# Mutating a Minibinder Against a LuxR Family Regulator

The starting design was a 69-residue minibinder that laid one β-strand along a LuxR family transcriptional regulator from Frankiaceae. All structures and binding outcomes here were computed, and none was measured.

Target: MRVAIAEDSGLIREALGVLLTTIGVQVTASVPTGTELLAAVREAPPDVAIVDMRMPPTRTNEGLLTARALRDAHPSMGILVVTAHDDDPFAADLFAGGADGIGYMRKDNITNRQALRDALERLRDGQPVIDSHIAARLLAGYPQSHRLLGLSDRERRILELMAQGLSNSGISQQVHLSPKTVESHIASIFTKLGLRMEPTENRRVLAVLAWLEAARHS

Starting binder: SRSLSDMRPEDLRVYPEGEFLVLEVGDRRVYVYVPDDVSGREGREEKKAEYAEAVADRVNFEAFLSLFQ

Modelled complex:
């Protein structure tokens, strides 16, 4: 597996190079700009190029522009665009010319060695790769937050009522279930959110915080 | 492989594979990275299967197809 990198932060670029070498990837170029990347891969294209979305000179969408130029010159090259930002308006534009061999992921999601290796192999093979945050922006109906995804409609309703400050008795009245059944659903909510019984933690409060976090990212 | 214009909503499959969900119609696939915090350490495979079913029930078929135009 041969990979080239464009990343303007020298610290991040060096760290990514070490990570790629650790997972058995040959780094064929490691440069700070899209212009330098295009030059470095012209005669000997890699299997995949990893491109930071925000690079000089614009620090807005240079990764998009670089990805388009790479795709035009090297249609079979996989391209992984990476971002540190939650408010990426460019995801749809990146895929507008077709998704084959195009990836778009948050930088904090590519530090998992197995996930990075698997993503690179799928991109090399012409498959699209995204993270769940990007999927929620690109695919109508894809859940906005994966934390709440495993909840049933009833469990989601109960969690919503908890976040409104209702007691188990108040929830029981609203959803027309016995208090014992409500407690069973709440226990299921805690399990599905990964909230374990801990002496120093209040699972009900943590569940409400998870609901509020998901609403902020909707 | 079949033309995507011949595909129907019931042709969409969603299933877990490693660190990803696979959204698939015919030979077209999109891989969606799912962080480990969804599955936890225990029951990870069951959590991934539930997640895949929920995505399958919610994802718009035409939105998926638009990625391959």
């Amino acid at each position: 597996m041969r990979v080239a990198i464009a990343e303007d932060s020298g610290l991040i670029r060096e760290a990514l190079g070490v990570l790629l070498t650790t997972i058995g990837v040959q780094v064929t170029a490691s440069v700070p700009t899209g212009t330098e990347l295009l030059a470095a891969v012209r005669e000997a294209p890699p299997d995949v190029a990893i491109v930071d979305m925000r690079m000089p000179p614009t620090r807005t969408n240079e990764g998009l522009l670089t990805a388009r130029a790479l795709r035009d010159a090297h249609p079979s090259m996989g391209i992984l665009v990476v971002t540190a930002h939650d408010d990426d308006p460019f995801a749809a534009d990146l895929f507008a010319g077709g998704a084959d061999g195009i990836g778009y992921m948050r930088k904090d999601n590519i530090t998992n060695r197995q996930a990075l290796r698997d993503a690179l192999e799928r991109l090399r093979d012409g498959q699209p790769v995204i993270d769940s945050h990007i999927a929620a922006r690109l695919l109508a109906g894809y859940p906005q937050s994966h934390r709440l995804l495993g909840l049933s409609d009833r469990e989601r309703r109960i969690l919503e009522l908890m976040a409104q400050g209702l007691s188990n008795s108040g929830i029981s009245q609203q959803v027309h279930l016995s208090p014992k059944t409500v407690e069973s659903h709440i226990a299921s909510i805690f399990t599905k959110l990964g909230l374990r019984m801990e002496p120093t933690e209040n699972r009900r409060v943590l569940a409400v915080l998870a609901w509020l976090e998901a609403a902020r990212h909707s | 492989s079949r033309s995507l214009s011949d595909m129907r909503p019931e042709d969409l499959r969603v299933y877990p594979e490693g660190e990803f969900l696979v959204l698939e119609v015919g030979d077209r696939r999109v891989y969606v990275y799912v962080p480990d915090d969804v599955s936890g350490r225990e029951g990870r495979e069951e959590k991934k299967a539930e997640y895949a079913e929920a995505v399958a029930d919610r994802v718009n078929f035409e939105a998926f197809l638009s990625l391959f135009q």

Binder strand 3 paired with the target through backbone hydrogen bonds, from Y31 to P128 and I130, and from Y33 to I130 and S132. Binder F20 rested against the target helix carrying A115, D118 and A119, while the binder's two helices reached the loop around L139 and Y142. Below, residues numbered up to 69 are the binder's and higher numbers are the target's. Each mutant was built from, and compared with, the best design so far, called the baseline.

## 1. V30L + A54E

The model output for V30L + A54E was improved binding. On strand 3, leucine kept valine's contacts with target P128 and I130, perhaps filling that nonpolar patch better. In helix 1, E54 met P143 where alanine had met L149. Binder R58 also settled against P143 and no longer lay near the like-charged R156. Neither mutation could be credited alone, and both entered the baseline.

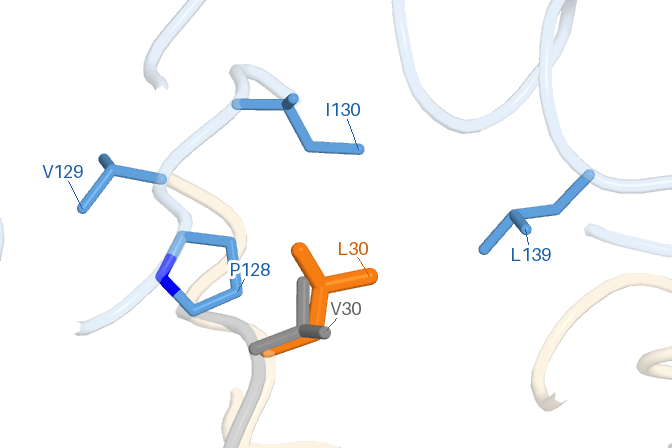
V30L beside target P128, V129, I130 and L139, with the old side chain gray, the new one orange and target residues blue. Here and below, any dashes link polar atoms that lie close in one sampled model; the text goes by what most predictions agree on, which may be fewer bonds.

## 2. E17D + K47G

The mutations E17D + K47G produced no real change in predicted binding. The shorter aspartate on strand 1 still formed a salt bridge with target R122, and position 47 in helix 1 had no persistent contact as either residue. The baseline stayed.

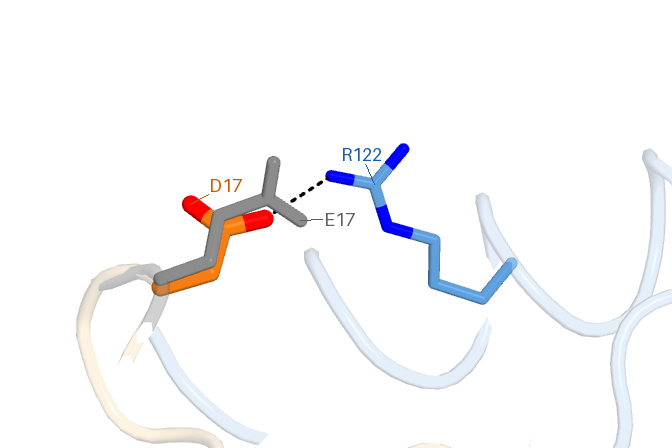
E17D beside target R122.

## 3. Y33D + R58Q

With Y33D + R58Q, predicted binding weakened. Tyrosine had packed against target M105, N109 and A115 and hydrogen-bonded to N112. Aspartate gave up these contacts and, although it bonded to S132, brought a negative charge close to D131, a plausible penalty. In helix 1, Q58 only grazed P143. Neither mutation was kept.

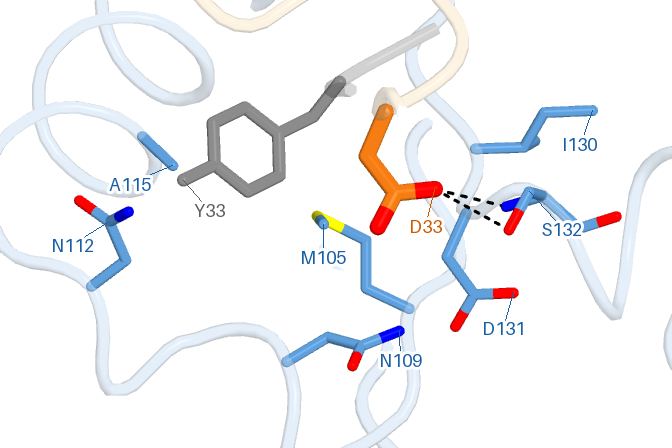
Y33D among target M105, N109, N112, A115 and I130 to S132.

## 4. L30F + Y51W

Given L30F + Y51W, the mutant was expected to fall short of the baseline. F30 additionally reached target F95. In helix 1, W51 added S145 and L149 but lost tyrosine's hydrogen bond to Y142. Either larger ring may have fitted poorly despite touching more of the target, and the pair was dropped.

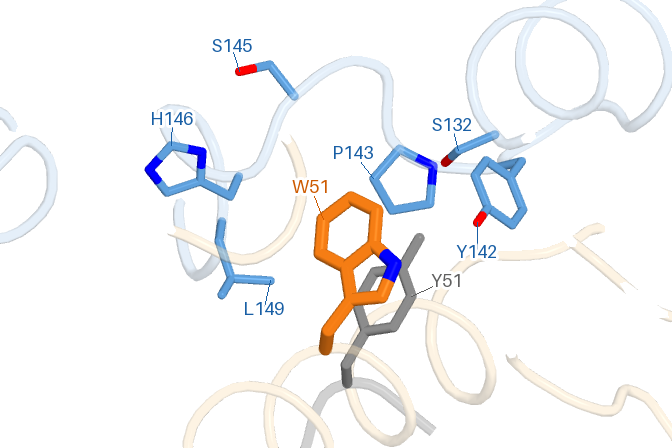
Y51W near target Y142, P143, S145, H146 and L149.

## 5. E17D + Y51F

E17D + Y51F left the design an about equally good binder in prediction. D17 again paired with target R122. F51 lacked the hydroxyl that had bonded to Y142, but still lay against Y142, P143 and H146 and added L149, suggesting that the ring mattered more than the bond. The baseline was retained.

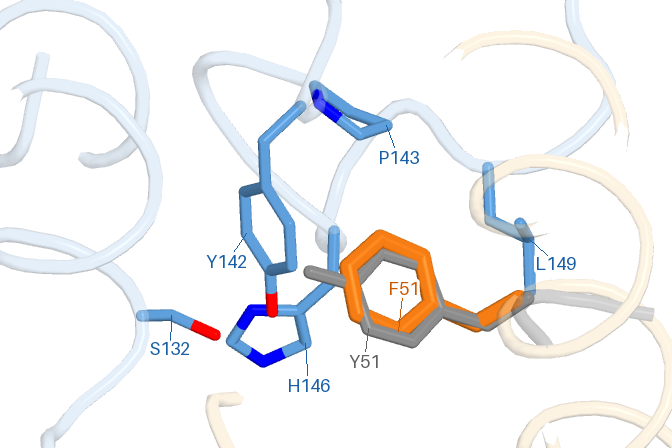
Y51F near target Y142, P143, H146 and L149, with the old binder superimposed on the new pose.

## 6. R29T + L67Y

For R29T + L67Y, the model indicated impaired binding. T29 on strand 3 gained a hydrogen bond to target Q127, which arginine had only brushed. In helix 2, Y67 moved to A92 and L138, losing leucine's packing on L139 and its backbone bond to A99. Those losses may have outweighed the gain, and the mutant was set aside.

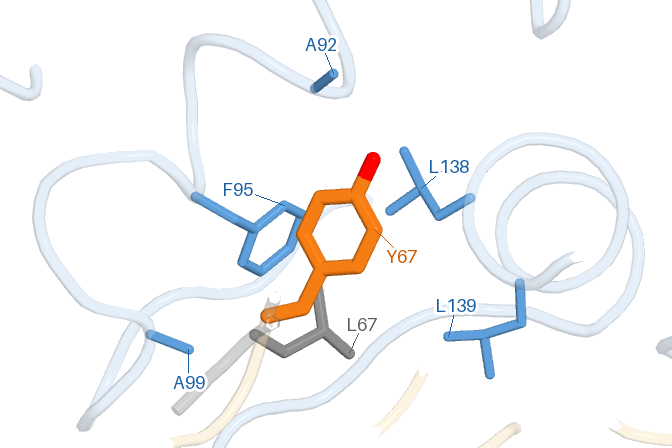
L67Y among target A92, F95, A99, L138 and L139.

## 7. V38Q + G40L

When V38Q + G40L was introduced, computed binding was essentially unchanged. Glutamine lost valine's contact with target H146, while position 40 made no lasting contact before or after. These loop positions appeared tolerant, and the baseline stood.

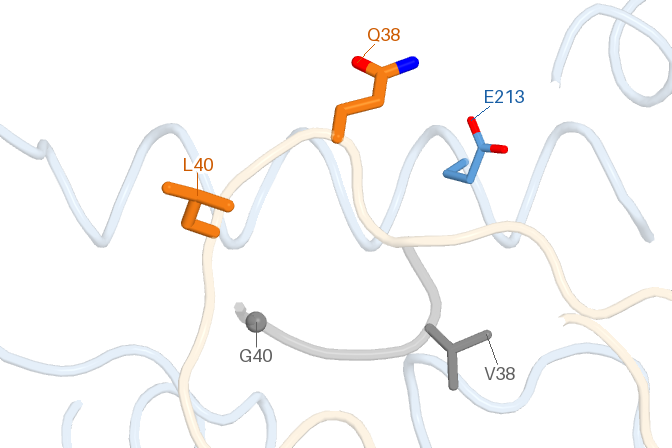
V38Q + G40L with target E213, the old binder overlaid on the new pose.

## 8. F20W + Y31F

With F20W + Y31F, modelled binding held steady. On strand 2, W20 kept phenylalanine's contacts, added target M105 and R122, and hydrogen-bonded to D118, all without evident benefit. F31 preserved the backbone pairing and the packing on R122, Q127 and V129, so the hydroxyl seemed dispensable. Neither was adopted.

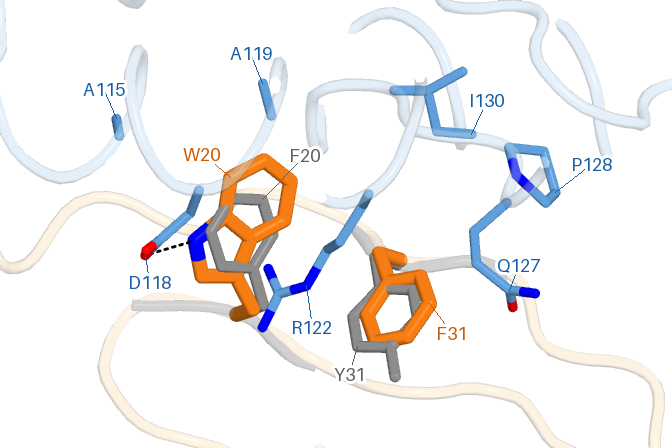
F20W + Y31F near target A115, D118, R122 and Q127, with the old binder superimposed on the new pose.

## 9. K47R + R58Q

The mutant K47R + R58Q was expected to roughly equal the baseline. R47 formed a salt bridge with target D153 but also approached the positive R156, effects that may have cancelled. Q58 traded packing on P143 for a hydrogen bond to the H217 backbone. The baseline stayed, and the tolerance of R58Q here pointed to Y33D as the likelier liability in mutant 3.

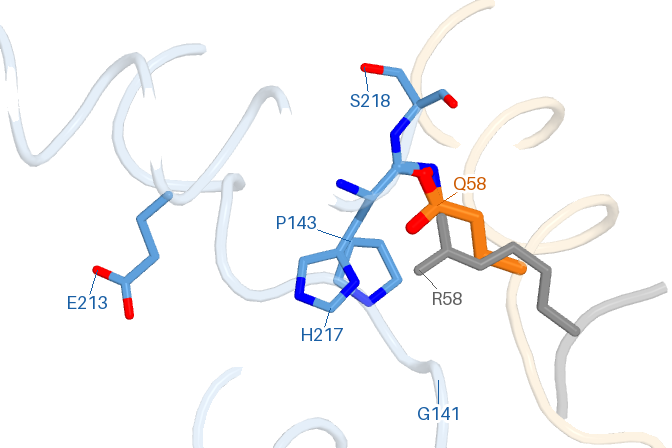
R58Q near target G141, P143 and H217.

## 10. Y33E + V38A

Y33E + V38A made the design a weaker binder in prediction. Glutamate preserved the strand pairing and reached target M105 and A115, but lost the contacts with N109, N112 and D131. A38 lost H146, as Q38 had without harm, so removal of the aromatic ring at 33 was the more probable cause. The pair was discarded.

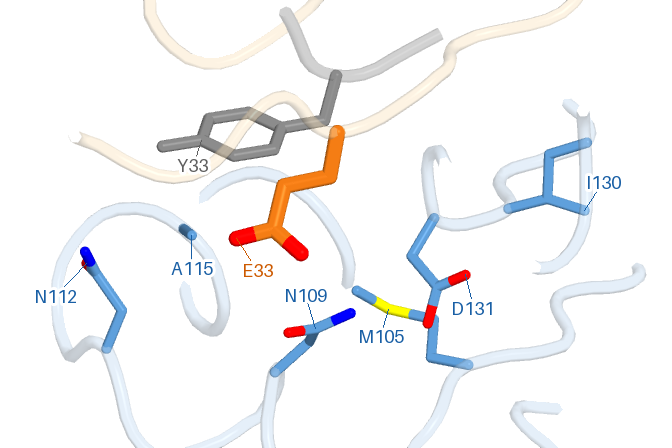
Y33E among target M105, N109, N112, A115, I130 and D131.

## 11. L30W + E54D

The model output for L30W + E54D was severely impaired binding. W30 extended to target F95 and A99, while binder L67 lost its backbone bond to A99 and V32 lost Y142. The shorter D54 scarcely reached P143. Together with mutant 4, this suggested that aromatic rings at 30 crowded the site, though neither was tested alone. Both mutations were dropped.

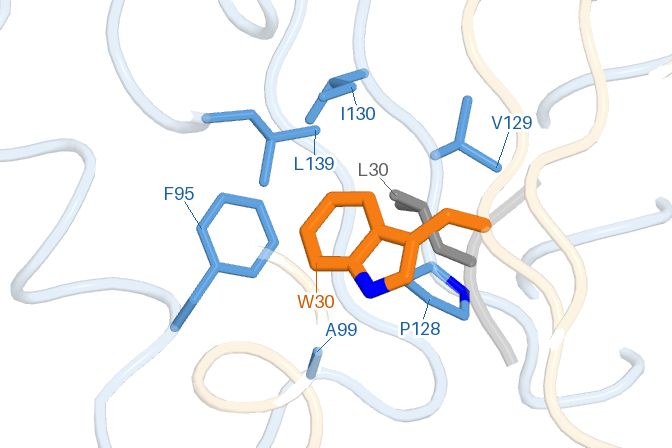
L30W among target F95, A99, P128, V129, I130 and L139.

## 12. V32L + P35W

Introducing V32L + P35W led to a decline in predicted binding. On strand 3, leucine kept most of valine's contacts but lost target S132. In the following loop, W35 reached L149, whereas proline had skimmed N109 and S132. β-Branched valine suits a strand and proline restrains a loop, so either replacement may have disturbed the backbone. Neither was kept.

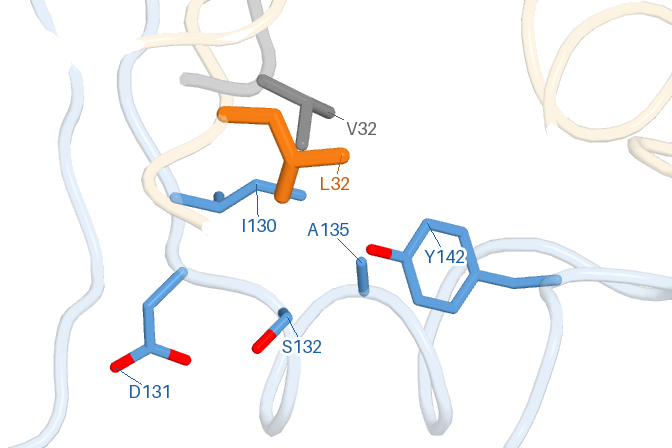
V32L beside target I130, D131, S132, A135 and Y142.

## 13. R28S + F64Y

With R28S + F64Y, predicted binding stayed about level. Serine on strand 3 gave up the salt bridge to target D100, which therefore seemed to contribute little. In helix 2, Y64 only grazed L139, as phenylalanine had. The baseline was unchanged.

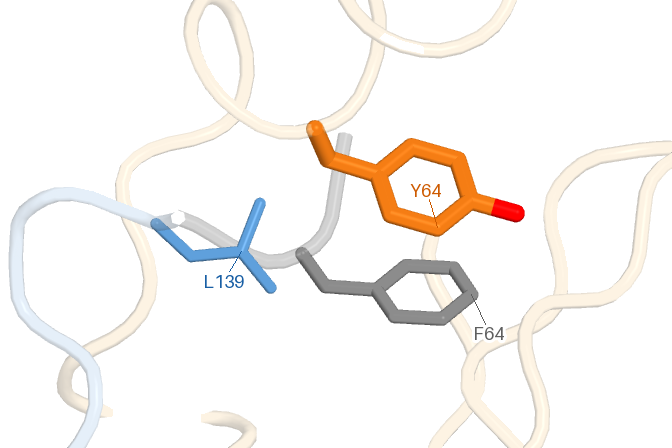
F64Y beside target L139.

## 14. F20K + P35R

Given F20K + P35R, the mutant was expected to bind less well than the baseline. Lysine formed a salt bridge with target D118 but abandoned A115, A119 and V129, and R35 made only glancing contacts. Binder Y33 shifted from N109 and D131 toward D118, and E17 lost its bridge to R122. The new charge pair apparently could not compensate for losing the ring, the proline or both, and the mutant was dropped.

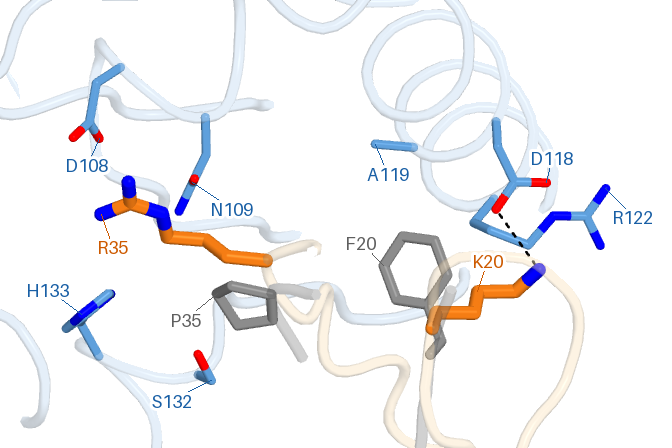
F20K + P35R near target N109, D118, A119, R122 and S132.

## 15. E19Y + Y51F

E19Y + Y51F left predicted affinity much as it was. In the loop before strand 2, Y19 added target Q114 to the existing A115 contact. F51 remained on Y142 and P143 without the hydrogen bond or H146. Even the E17 salt bridge to R122 disappeared without apparent cost. The baseline held.

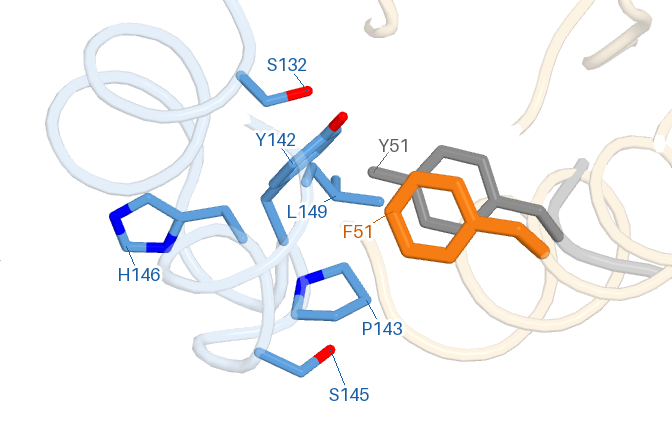
Y51F near target Y142, P143, H146 and L149.

## 16. Y51F + R58E

For Y51F + R58E, the model indicated essentially unaltered binding. F51 kept tyrosine's packing on target Y142, P143 and H146, while E58 made only faint contact with A140, G141 and P143. Position 58 thus seemed to accept even a reversed charge. Neither mutation was adopted.

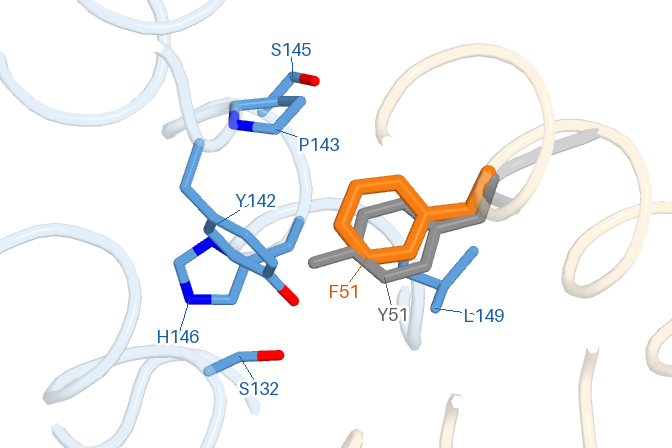
Y51F near target Y142, P143 and H146, with the old binder overlaid on the new pose.

## 17. S39V + K47G

The mutations S39V + K47G brought an improvement in predicted binding. Neither loop position 39 nor helix position 47 contacted the target consistently, before or after, so direct contacts did not explain the gain. Nearby, binder P35 settled against target N109 and H133, and Y33 gained a hydrogen bond to S132, although V32 lost A135. K47G had made no difference alongside E17D, hinting that S39V or the combination reshaped the loop. Both entered the baseline.

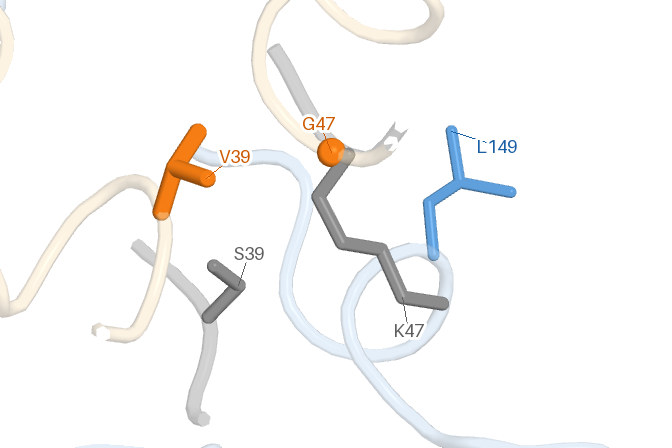
S39V + K47G with target L149, the old binder superimposed on the new pose.

## The final design and the target's preferences

The best design, mutant 17, carried V30L, S39V, K47G and A54E. It had a confidently modelled interface and was predicted to bind far better than the starting design.

Final binder: SRSLSDMRPEDLRVYPEGEFLVLEVGDRRLYVYVPDDVVGREGREEGKAEYAEEVADRVNFEAFLSLFQ

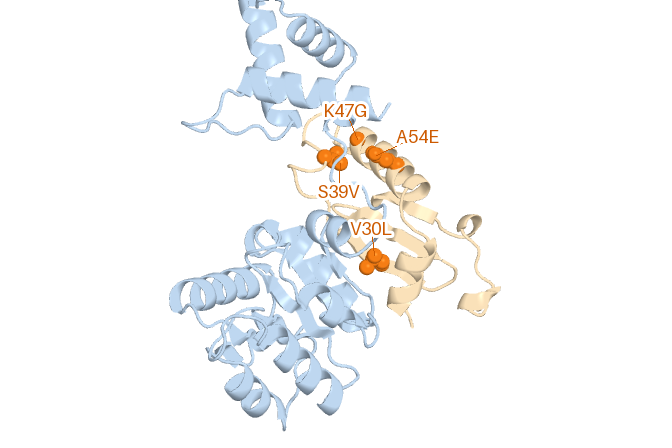
The final complex, with the target pale blue, the binder pale orange and side chains that differ from the start as orange spheres.

Because mutations came in pairs, the preferences at single positions remained inferences. The predictions favored a binder strand paired with target P128, I130 and S132, carrying leucine at 30, an aromatic ring at 31, valine at 32 and tyrosine at 33, followed by proline at 35. Around this core they favored an aromatic residue at 20 against target A115 and A119, tyrosine or phenylalanine at 51 against Y142 and P143, and leucine at 67 against L139. Glutamate at 54, valine at 39 and glycine at 47 accompanied the gains.

The predictions disfavored mutants with aromatic bulk at 30 or 67, acids at 33, lysine at 20, tryptophan at 51 or large residues at 35. Peripheral charges at 28, 47 and 58 seemed to matter little. Overall, they favored intact strand pairing and well-sized nonpolar side chains over added salt bridges or sheer bulk.